Student: The target is the tryptophan synthase alpha chain from Chlorobium luteolum: MTQKKENRITARLREDRKLLLAYYMPEFPVAGSTLPVLEALQDGGADIIELGIPFSDPVGDGPVIQNAAHIAIRNGVSVRSLLELVRKARAGEGCRKITVPILLMGYSNPLIAYGGDCFLHDAVKAGVDGLLIPDLPPEESADFLQRAKSLGLTVVYLISPVTPPERIEWIDSLSTDFSYCLAVNATTGTAKLADASTEASVDRYLERVRLHARKKFVVGFGIRDRARVEHMWRLADGAVVGTALLEHIAGAPNPGEAARRAGEFWRGLR

The starting nanobody, numbered sequentially along its chain, is: QVQLQESGGGLVQPGGSLRLSCAASGTSSELYVMGWYRQAPGKERELVASINSYGETLYAESVEGRFTISRDNVKNTLYLQMNSLKPEDTAMYYCRDYATRSWGQGTQVTVSS

Backbone model:
Amino acid sequence: MTQKKENRITARLREDRKLLLAYYMPEFPVAGSTLPVLEALQDGGADIIELGIPFSDPVGDGPVIQNAAHIAIRNGVSVRSLLELVRKARAGEGCRKITVPILLMGYSNPLIAYGGDCFLHDAVKAGVDGLLIPDLPPEESADFLQRAKSLGLTVVYLISPVTPPERIEWIDSLSTDFSYCLAVNATTGTAKLADASTEASVDRYLERVRLHARKKFVVGFGIRDRARVEHMWRLADGAVVGTALLEHIAGAPNPGEAARRAGEFWRGLR
Amino acid sequence: QVQLQESGGGLVQPGGSLRLSCAASGTSSELYVMGWYRQAPGKERELVASINSYGETLYAESVEGRFTISRDNVKNTLYLQMNSLKPEDTAMYYCRDYATRSWGQGTQVTVSS
Repeated sequence: MTQKKENRITARLREDRKLLLAYYMPEFPVAGSTLPVLEALQDGGADIIELGIPFSDPVGDGPVIQNAAHIAIRNGVSVRSLLELVRKARAGEGCRKITVPILLMGYSNPLIAYGGDCFLHDAVKAGVDGLLIPDLPPEESADFLQRAKSLGLTVVYLISPVTPPERIEWIDSLSTDFSYCLAVNATTGTAKLADASTEASVDRYLERVRLHARKKFVVGFGIRDRARVEHMWRLADGAVVGTALLEHIAGAPNPGEAARRAGEFWRGLR
Repeated sequence: QVQLQESGGGLVQPGGSLRLSCAASGTSSELYVMGWYRQAPGKERELVASINSYGETLYAESVEGRFTISRDNVKNTLYLQMNSLKPEDTAMYYCRDYATRSWGQGTQVTVSS
């Protein structure tokens, strides 16, 4: 019986430092971009890479991510092809071996269509370290997410500005490694922030989460530059950058240029 | 980098009181959430109380009603008022700044039985 290897996300979270997470949409902006972009983000020092599973009806995504998902679908991305890209990345086929922790972020429908438990086994085999499924809260998915945990996958849960303290504590207790703080109420998919006090409201929300969460949490909205990363690091354990990365590479005419732009952008955040 | 210095520990009889202080220095940045932790010999470090910059607080169940956390944002000092002390409160008490992940060196509290 071979001994199970410690999860790469869990190992990363044991490091005593603030984290910078990249969100990327596979095969964006052009087909063939995934492996070179992963390599560039790893070389640039990304602490965890979130790979989006494209979906045609993403309730919680903003317009930049929605457009990137449409392009990814047009370029042939499916759950199966994405898992093959992860396998290739881990094996060093078409890029240097990718050792950075990988979290898949996607909605439940493509995973159900793939086969549910078959997806979990194939994800582990491909080298995926964790899952974030925005439309599956813990009440609606306990068995599936518990099976994911039993296979050694990190499971990430969502916290929103309207999450009451007792629920923050409950979500924190279910977290394997960290929770993800949204800037809007994830259940409605709409912005609920006050006009003139938006930044102060976000800070207060994150300070409430810090008060009630014993484990780490990350935040991923409106982060476009180093100054904003540093601000969020004072309030959270990690910062997630997605929209700004996707915008920076959107015009790249080929995979090599997409990777070059991704690397340049990521080093500038550091 | 923030430096945290605890003070106010000592030896006290059961039922007595102590007030711990933690002075924060070495930063011009705002202090956000701060907390007190304690560690008894042979045990893991545990949260005692925490407070955010808005004055919202959280207490461990074992100390609620007996301990009060507070802060002075002008002096950059965190306090822990400990009343009705019990032998079980004997521990090294540490100040923590969450933003920088910094710990103080600790101050010993001993409640004689």

Tutor: All structures and binding effects here come from prediction, not laboratory measurement.

Student: The first trial changes the nanobody's tyrosine 32 to phenylalanine, valine 33 to isoleucine, glutamate 56 to alanine and threonine 57 to histidine. What happens?

Tutor: Predicted binding is greatly reduced, and the model cannot place the variant reliably. In the starting design, our reference, Tyr32 and Val33 of CDR1 rest against target Glu207, while Glu56 of CDR2 forms a salt bridge with target Arg204. Alanine cannot keep that bridge, but any of the replacements could be responsible.

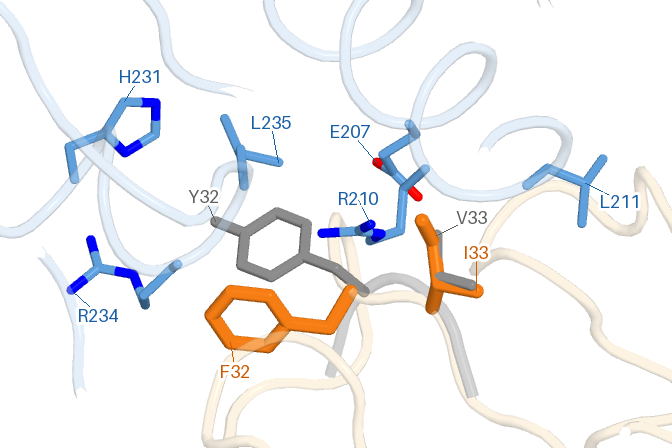
Tyrosine 32 to phenylalanine and valine 33 to isoleucine, overlaid on the reference pose near target Glu207 and Arg234, with old side chains gray, new ones orange and target residues blue. Only one of the repeated predictions is pictured each time, with dashes for its possible hydrogen bonds; only those that persist from model to model count as bonds in the text.

Student: What about serine 53 to threonine with tyrosine 98 to phenylalanine?

Tutor: The calculation strongly disfavors the pair and finds no dependable pose. Ser53 hydrogen-bonds to target Glu207 through backbone and side chain, and Tyr98 of CDR3 lies against target Arg210. An added methyl may crowd the former site, or the lost hydroxyl may matter at the latter.

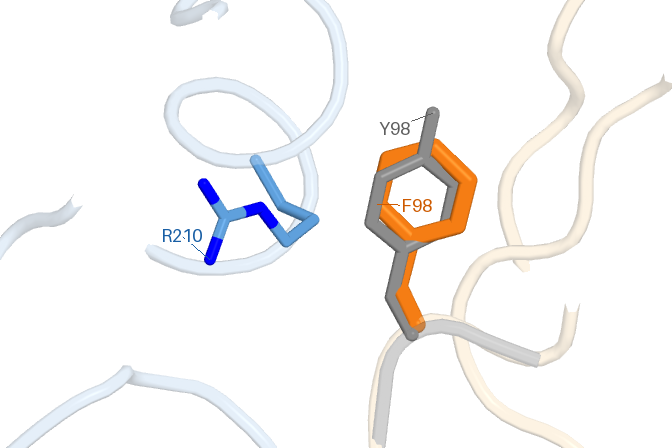
Tyrosine 98 to phenylalanine, overlaid on the reference pose beside target Arg210.

Student: And serine 50 to methionine, serine 53 to tyrosine, threonine 57 to methionine and arginine 101 to glutamate?

Tutor: This variant is far less likely to bind, by the model, and its placement is uncertain. Arg101 forms salt bridges with target Asp16 and Asp237, which glutamate would probably repel. A bulky ring at 53 could also disrupt the hydrogen bonds to target Glu207.

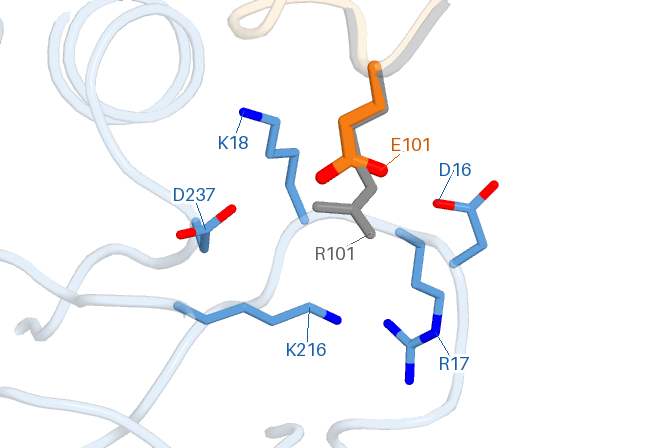
Arginine 101 to glutamate, overlaid on the reference pose near target Asp16, Lys18 and Asp237.

Student: How do asparagine 52 to threonine and arginine 101 to leucine fare?

Tutor: Predicted binding is improved, so this becomes the reference. Thr52 keeps the contact with target Glu207 and adds Leu211. Leu101 gives up the salt bridges and lies along target Arg17 and Lys18, perhaps helped by removing a positive charge near target Lys216. Elsewhere, Tyr32 gains a hydrogen bond to target Asp203, Glu56 trades its bridge for contact with target Leu211, and Ala99 loses a backbone hydrogen bond to target Lys18.

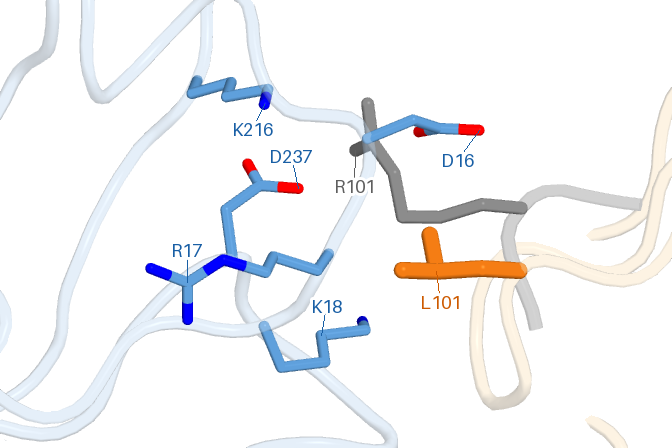
Arginine 101 to leucine near target Asp16, Arg17, Lys18 and Lys216.

Student: What follows from serine 29 to glutamine, tyrosine 32 to asparagine, threonine 52 to histidine and tyrosine 54 to lysine?

Tutor: They are predicted to diminish binding sharply, leaving no trustworthy pose. Tyr32 spans target Asp203, Glu207, Arg234 and Leu235, while Tyr54 covers target Arg204 and Glu207. Losing both rings plausibly removes much of the contact surface.

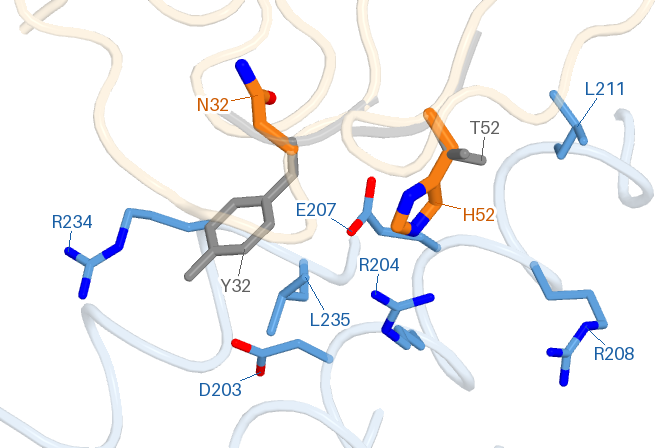
Tyrosine 32 to asparagine and threonine 52 to histidine, overlaid on the reference pose near target Asp203, Glu207 and Leu211.

Student: And serine 50 to tryptophan with leucine 58 to glutamine?

Tutor: These are heavily disfavored by the calculation. Ser50 only grazes target Leu211, whereas Trp50 presses against it and hydrogen-bonds to its backbone. Gln58 retains leucine's contact with that residue and adds a hydrogen bond to target His212. These gains do not explain the result, so extra contacts alone are a poor guide.

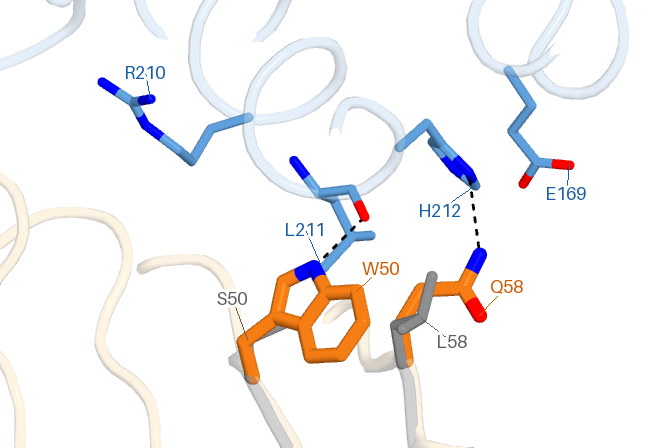
Serine 50 to tryptophan and leucine 58 to glutamine near target Leu211 and His212.

Student: What do tyrosine 32 to phenylalanine and leucine 101 to threonine do?

Tutor: Predicted binding is reduced. Phe32 keeps the same neighbors but lacks the hydroxyl that bonds to target Asp203. The shorter Thr101 loses leucine's snug fit along target Arg17 and Lys18, merely brushing Asp16 and Lys18. Either loss could matter.

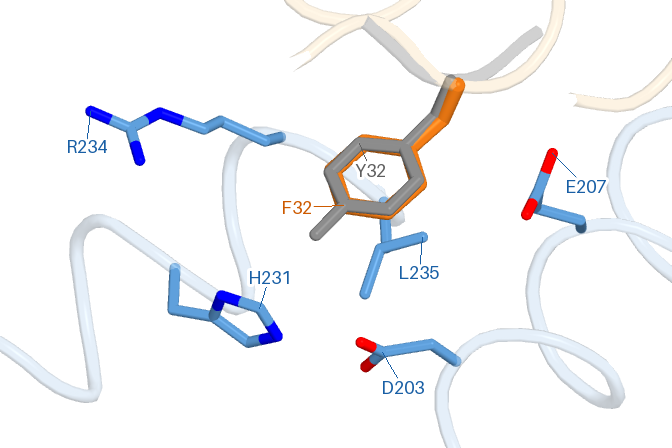
Tyrosine 32 to phenylalanine among target Asp203, Glu207, Arg234 and Leu235.

Student: How about serine 29 to glutamate, glutamate 30 to proline, methionine 34 to leucine and leucine 58 to lysine?

Tutor: The calculation favors this set, and it becomes the reference. Positions 29 and 30 previously just skimmed target Arg234; now Glu29 rests against it and the Pro30 backbone hydrogen-bonds to it. Lys58 preserves the contact with target Leu211 and adds a salt bridge to target Glu169, a plausible fit for a greasy stem with a charged tip. Position 34 makes no lasting contact either way. No single replacement can be credited.

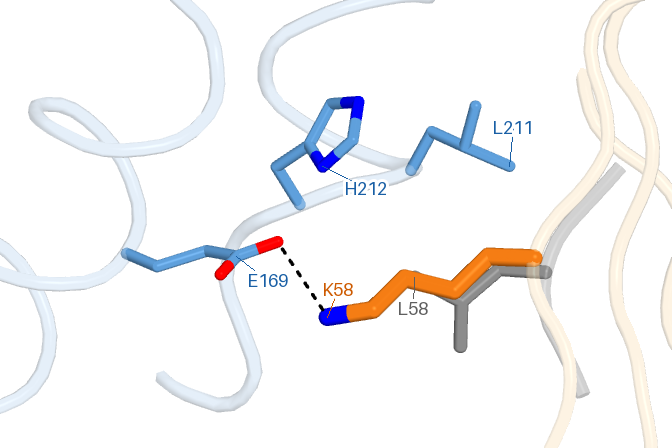
Leucine 58 to lysine near target Glu169, Leu211 and His212.

Student: Then glutamate 29 to glycine, tyrosine 32 to alanine, serine 50 to aspartate and leucine 101 to threonine?

Tutor: By the model, this variant is much less likely to bind, and it has no settled pose. Glycine removes a side chain from target Arg234, alanine removes the broad Tyr32 ring, and threonine shortens the reach toward target Arg17. Together they probably thin the interface too far.

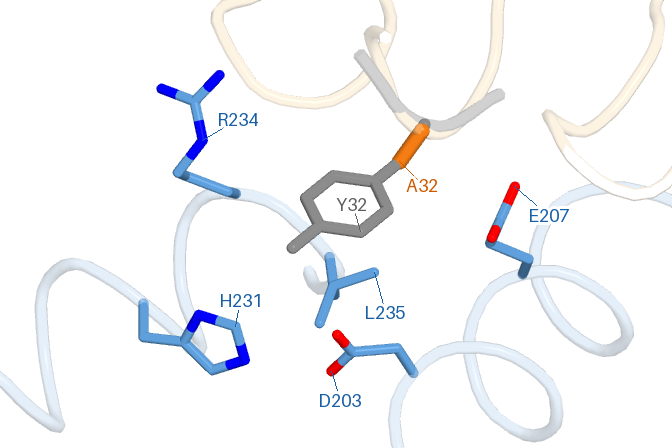
Tyrosine 32 to alanine, overlaid on the reference pose near target Asp203, Glu207, Arg234 and Leu235.

Student: What of valine 33 to isoleucine, serine 50 to alanine, isoleucine 51 to phenylalanine and tyrosine 54 to isoleucine?

Tutor: Predicted binding is steeply reduced, with no credible placement. Val33 fits against target Glu207 and Arg210, where a larger residue may lack room, and Ile54 cannot offer target Arg204 a flat ring. Positions 50 and 51 have only glancing contact with target Leu211 in the reference, but could contribute too.

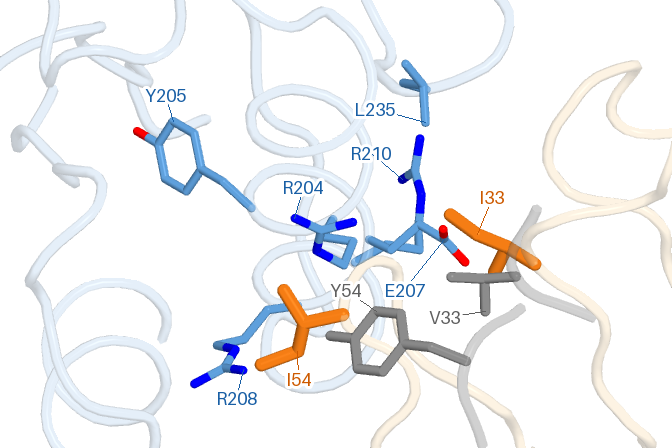
Valine 33 to isoleucine and tyrosine 54 to isoleucine, overlaid on the reference pose near target Arg204, Glu207 and Arg210.

Student: And glutamate 29 to asparagine, proline 30 to glutamate, leucine 34 to methionine and threonine 52 to asparagine?

Tutor: This set, which restores three starting residues, is strongly disfavored by the calculation. Asn29 loses touch with target Arg234, although Glu30 forms a salt bridge there in place of proline's backbone bond. Asn52 still meets target Glu207 and Leu211, while Glu56 slips off Leu211. These modest shifts hardly explain so large a drop; proline may have been steadying CDR1.

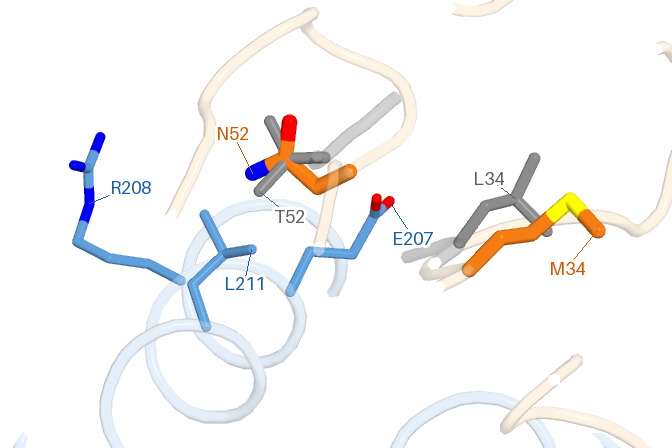
Threonine 52 to asparagine and leucine 34 to methionine, with target Glu207, Arg208 and Leu211.

Student: What comes of serine 50 to lysine with threonine 100 to serine?

Tutor: The pair is predicted to boost binding and becomes the reference. Where serine scarcely reached target Leu211, Lys50 lies along it and hydrogen-bonds to the backbones of target Arg210 and Ala213. Carbonyls at the end of a helix suit a positive amine. Position 100 has no persistent contact before or after, so lysine is the likelier cause, though it is not tried alone.

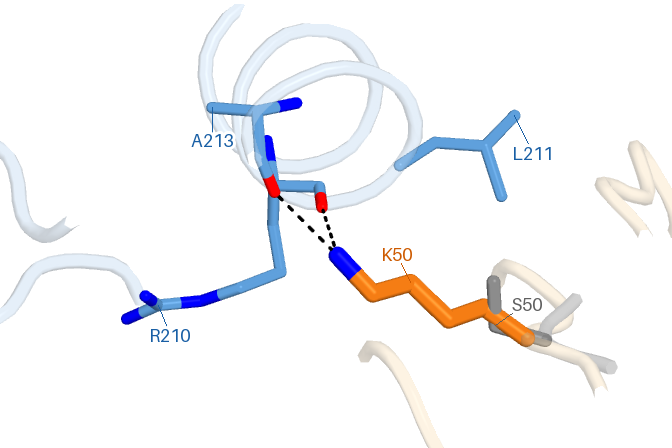
Serine 50 to lysine beside target Arg210, Leu211 and Ala213.

Student: And isoleucine 51 to phenylalanine with glutamate 56 to proline?

Tutor: Binding is predicted to be greatly diminished, and the pose becomes unreliable. Glu56 leans on target Leu211, which Ile51 only grazes. Proline's restricted backbone or phenylalanine's bulk may distort CDR2.

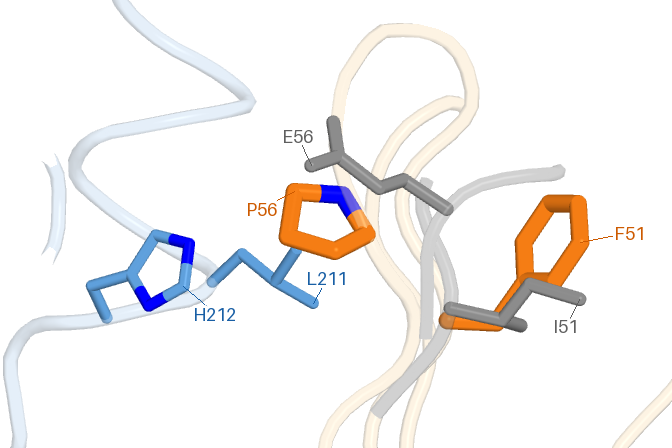
Isoleucine 51 to phenylalanine and glutamate 56 to proline, overlaid on the reference pose near target Leu211 and His212.

Student: What about tyrosine 54 to lysine with alanine 99 to leucine?

Tutor: The model makes this variant far less likely to bind. Lys54 loses the ring's contacts with target Arg204 and Glu207, while Leu99 meets target Arg234 much as alanine does. Hydrogen bonds gained by Pro30, Tyr32 and Val33 do not compensate. Losing the ring, and putting a positive charge near target Arg204, is the likelier cause.

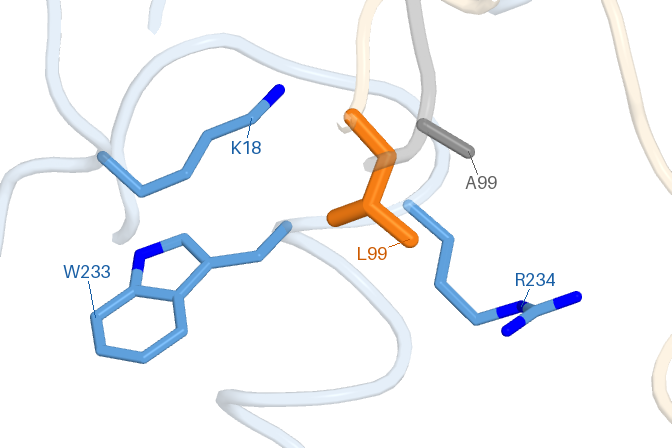
Alanine 99 to leucine near target Lys18, Trp233 and Arg234.

Student: Which design is best overall?

Tutor: The one carrying Glu29, Pro30, Leu34, Lys50, Thr52, Lys58, Ser100 and Leu101. Its predicted binding is greatly improved over the start, with a confidently modelled interface: QVQLQESGGGLVQPGGSLRLSCAASGTSEPLYVLGWYRQAPGKERELVAKITSYGETKYAESVEGRFTISRDNVKNTLYLQMNSLKPEDTAMYYCRDYASLSWGQGTQVTVSS

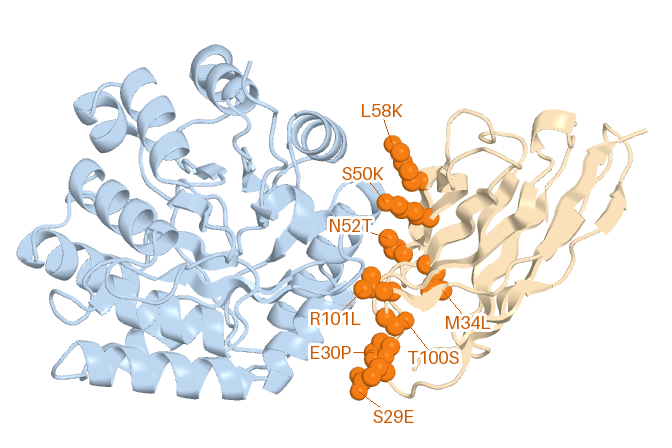
The final complex, with the target pale blue, the nanobody pale orange and side chains that differ from the start as orange spheres.

Student: So what does this target want from a binder?

Tutor: The predictions favor covering the target helix that bears Glu207, Arg210 and Leu211. That means tyrosines at binder positions 32, 54 and 98, compact Val33 and Thr52, and Ser53 to hydrogen-bond with target Glu207. They also favor lysines at 50 and 58, reaching the helix-end backbone and target Glu169, with Glu56 against target Leu211.

At the edges, the best design pairs Glu29 with target Arg234 and Arg96 with target Asp16, has proline at 30, and lays Leu101 along target Arg17 and Lys18.

The predictions argue against replacing those tyrosines, enlarging positions 33, 51 or 53, or putting tryptophan at 50, proline at 56, or threonine or glutamate at 101. Since every trial combines replacements, these preferences are inferred from groups.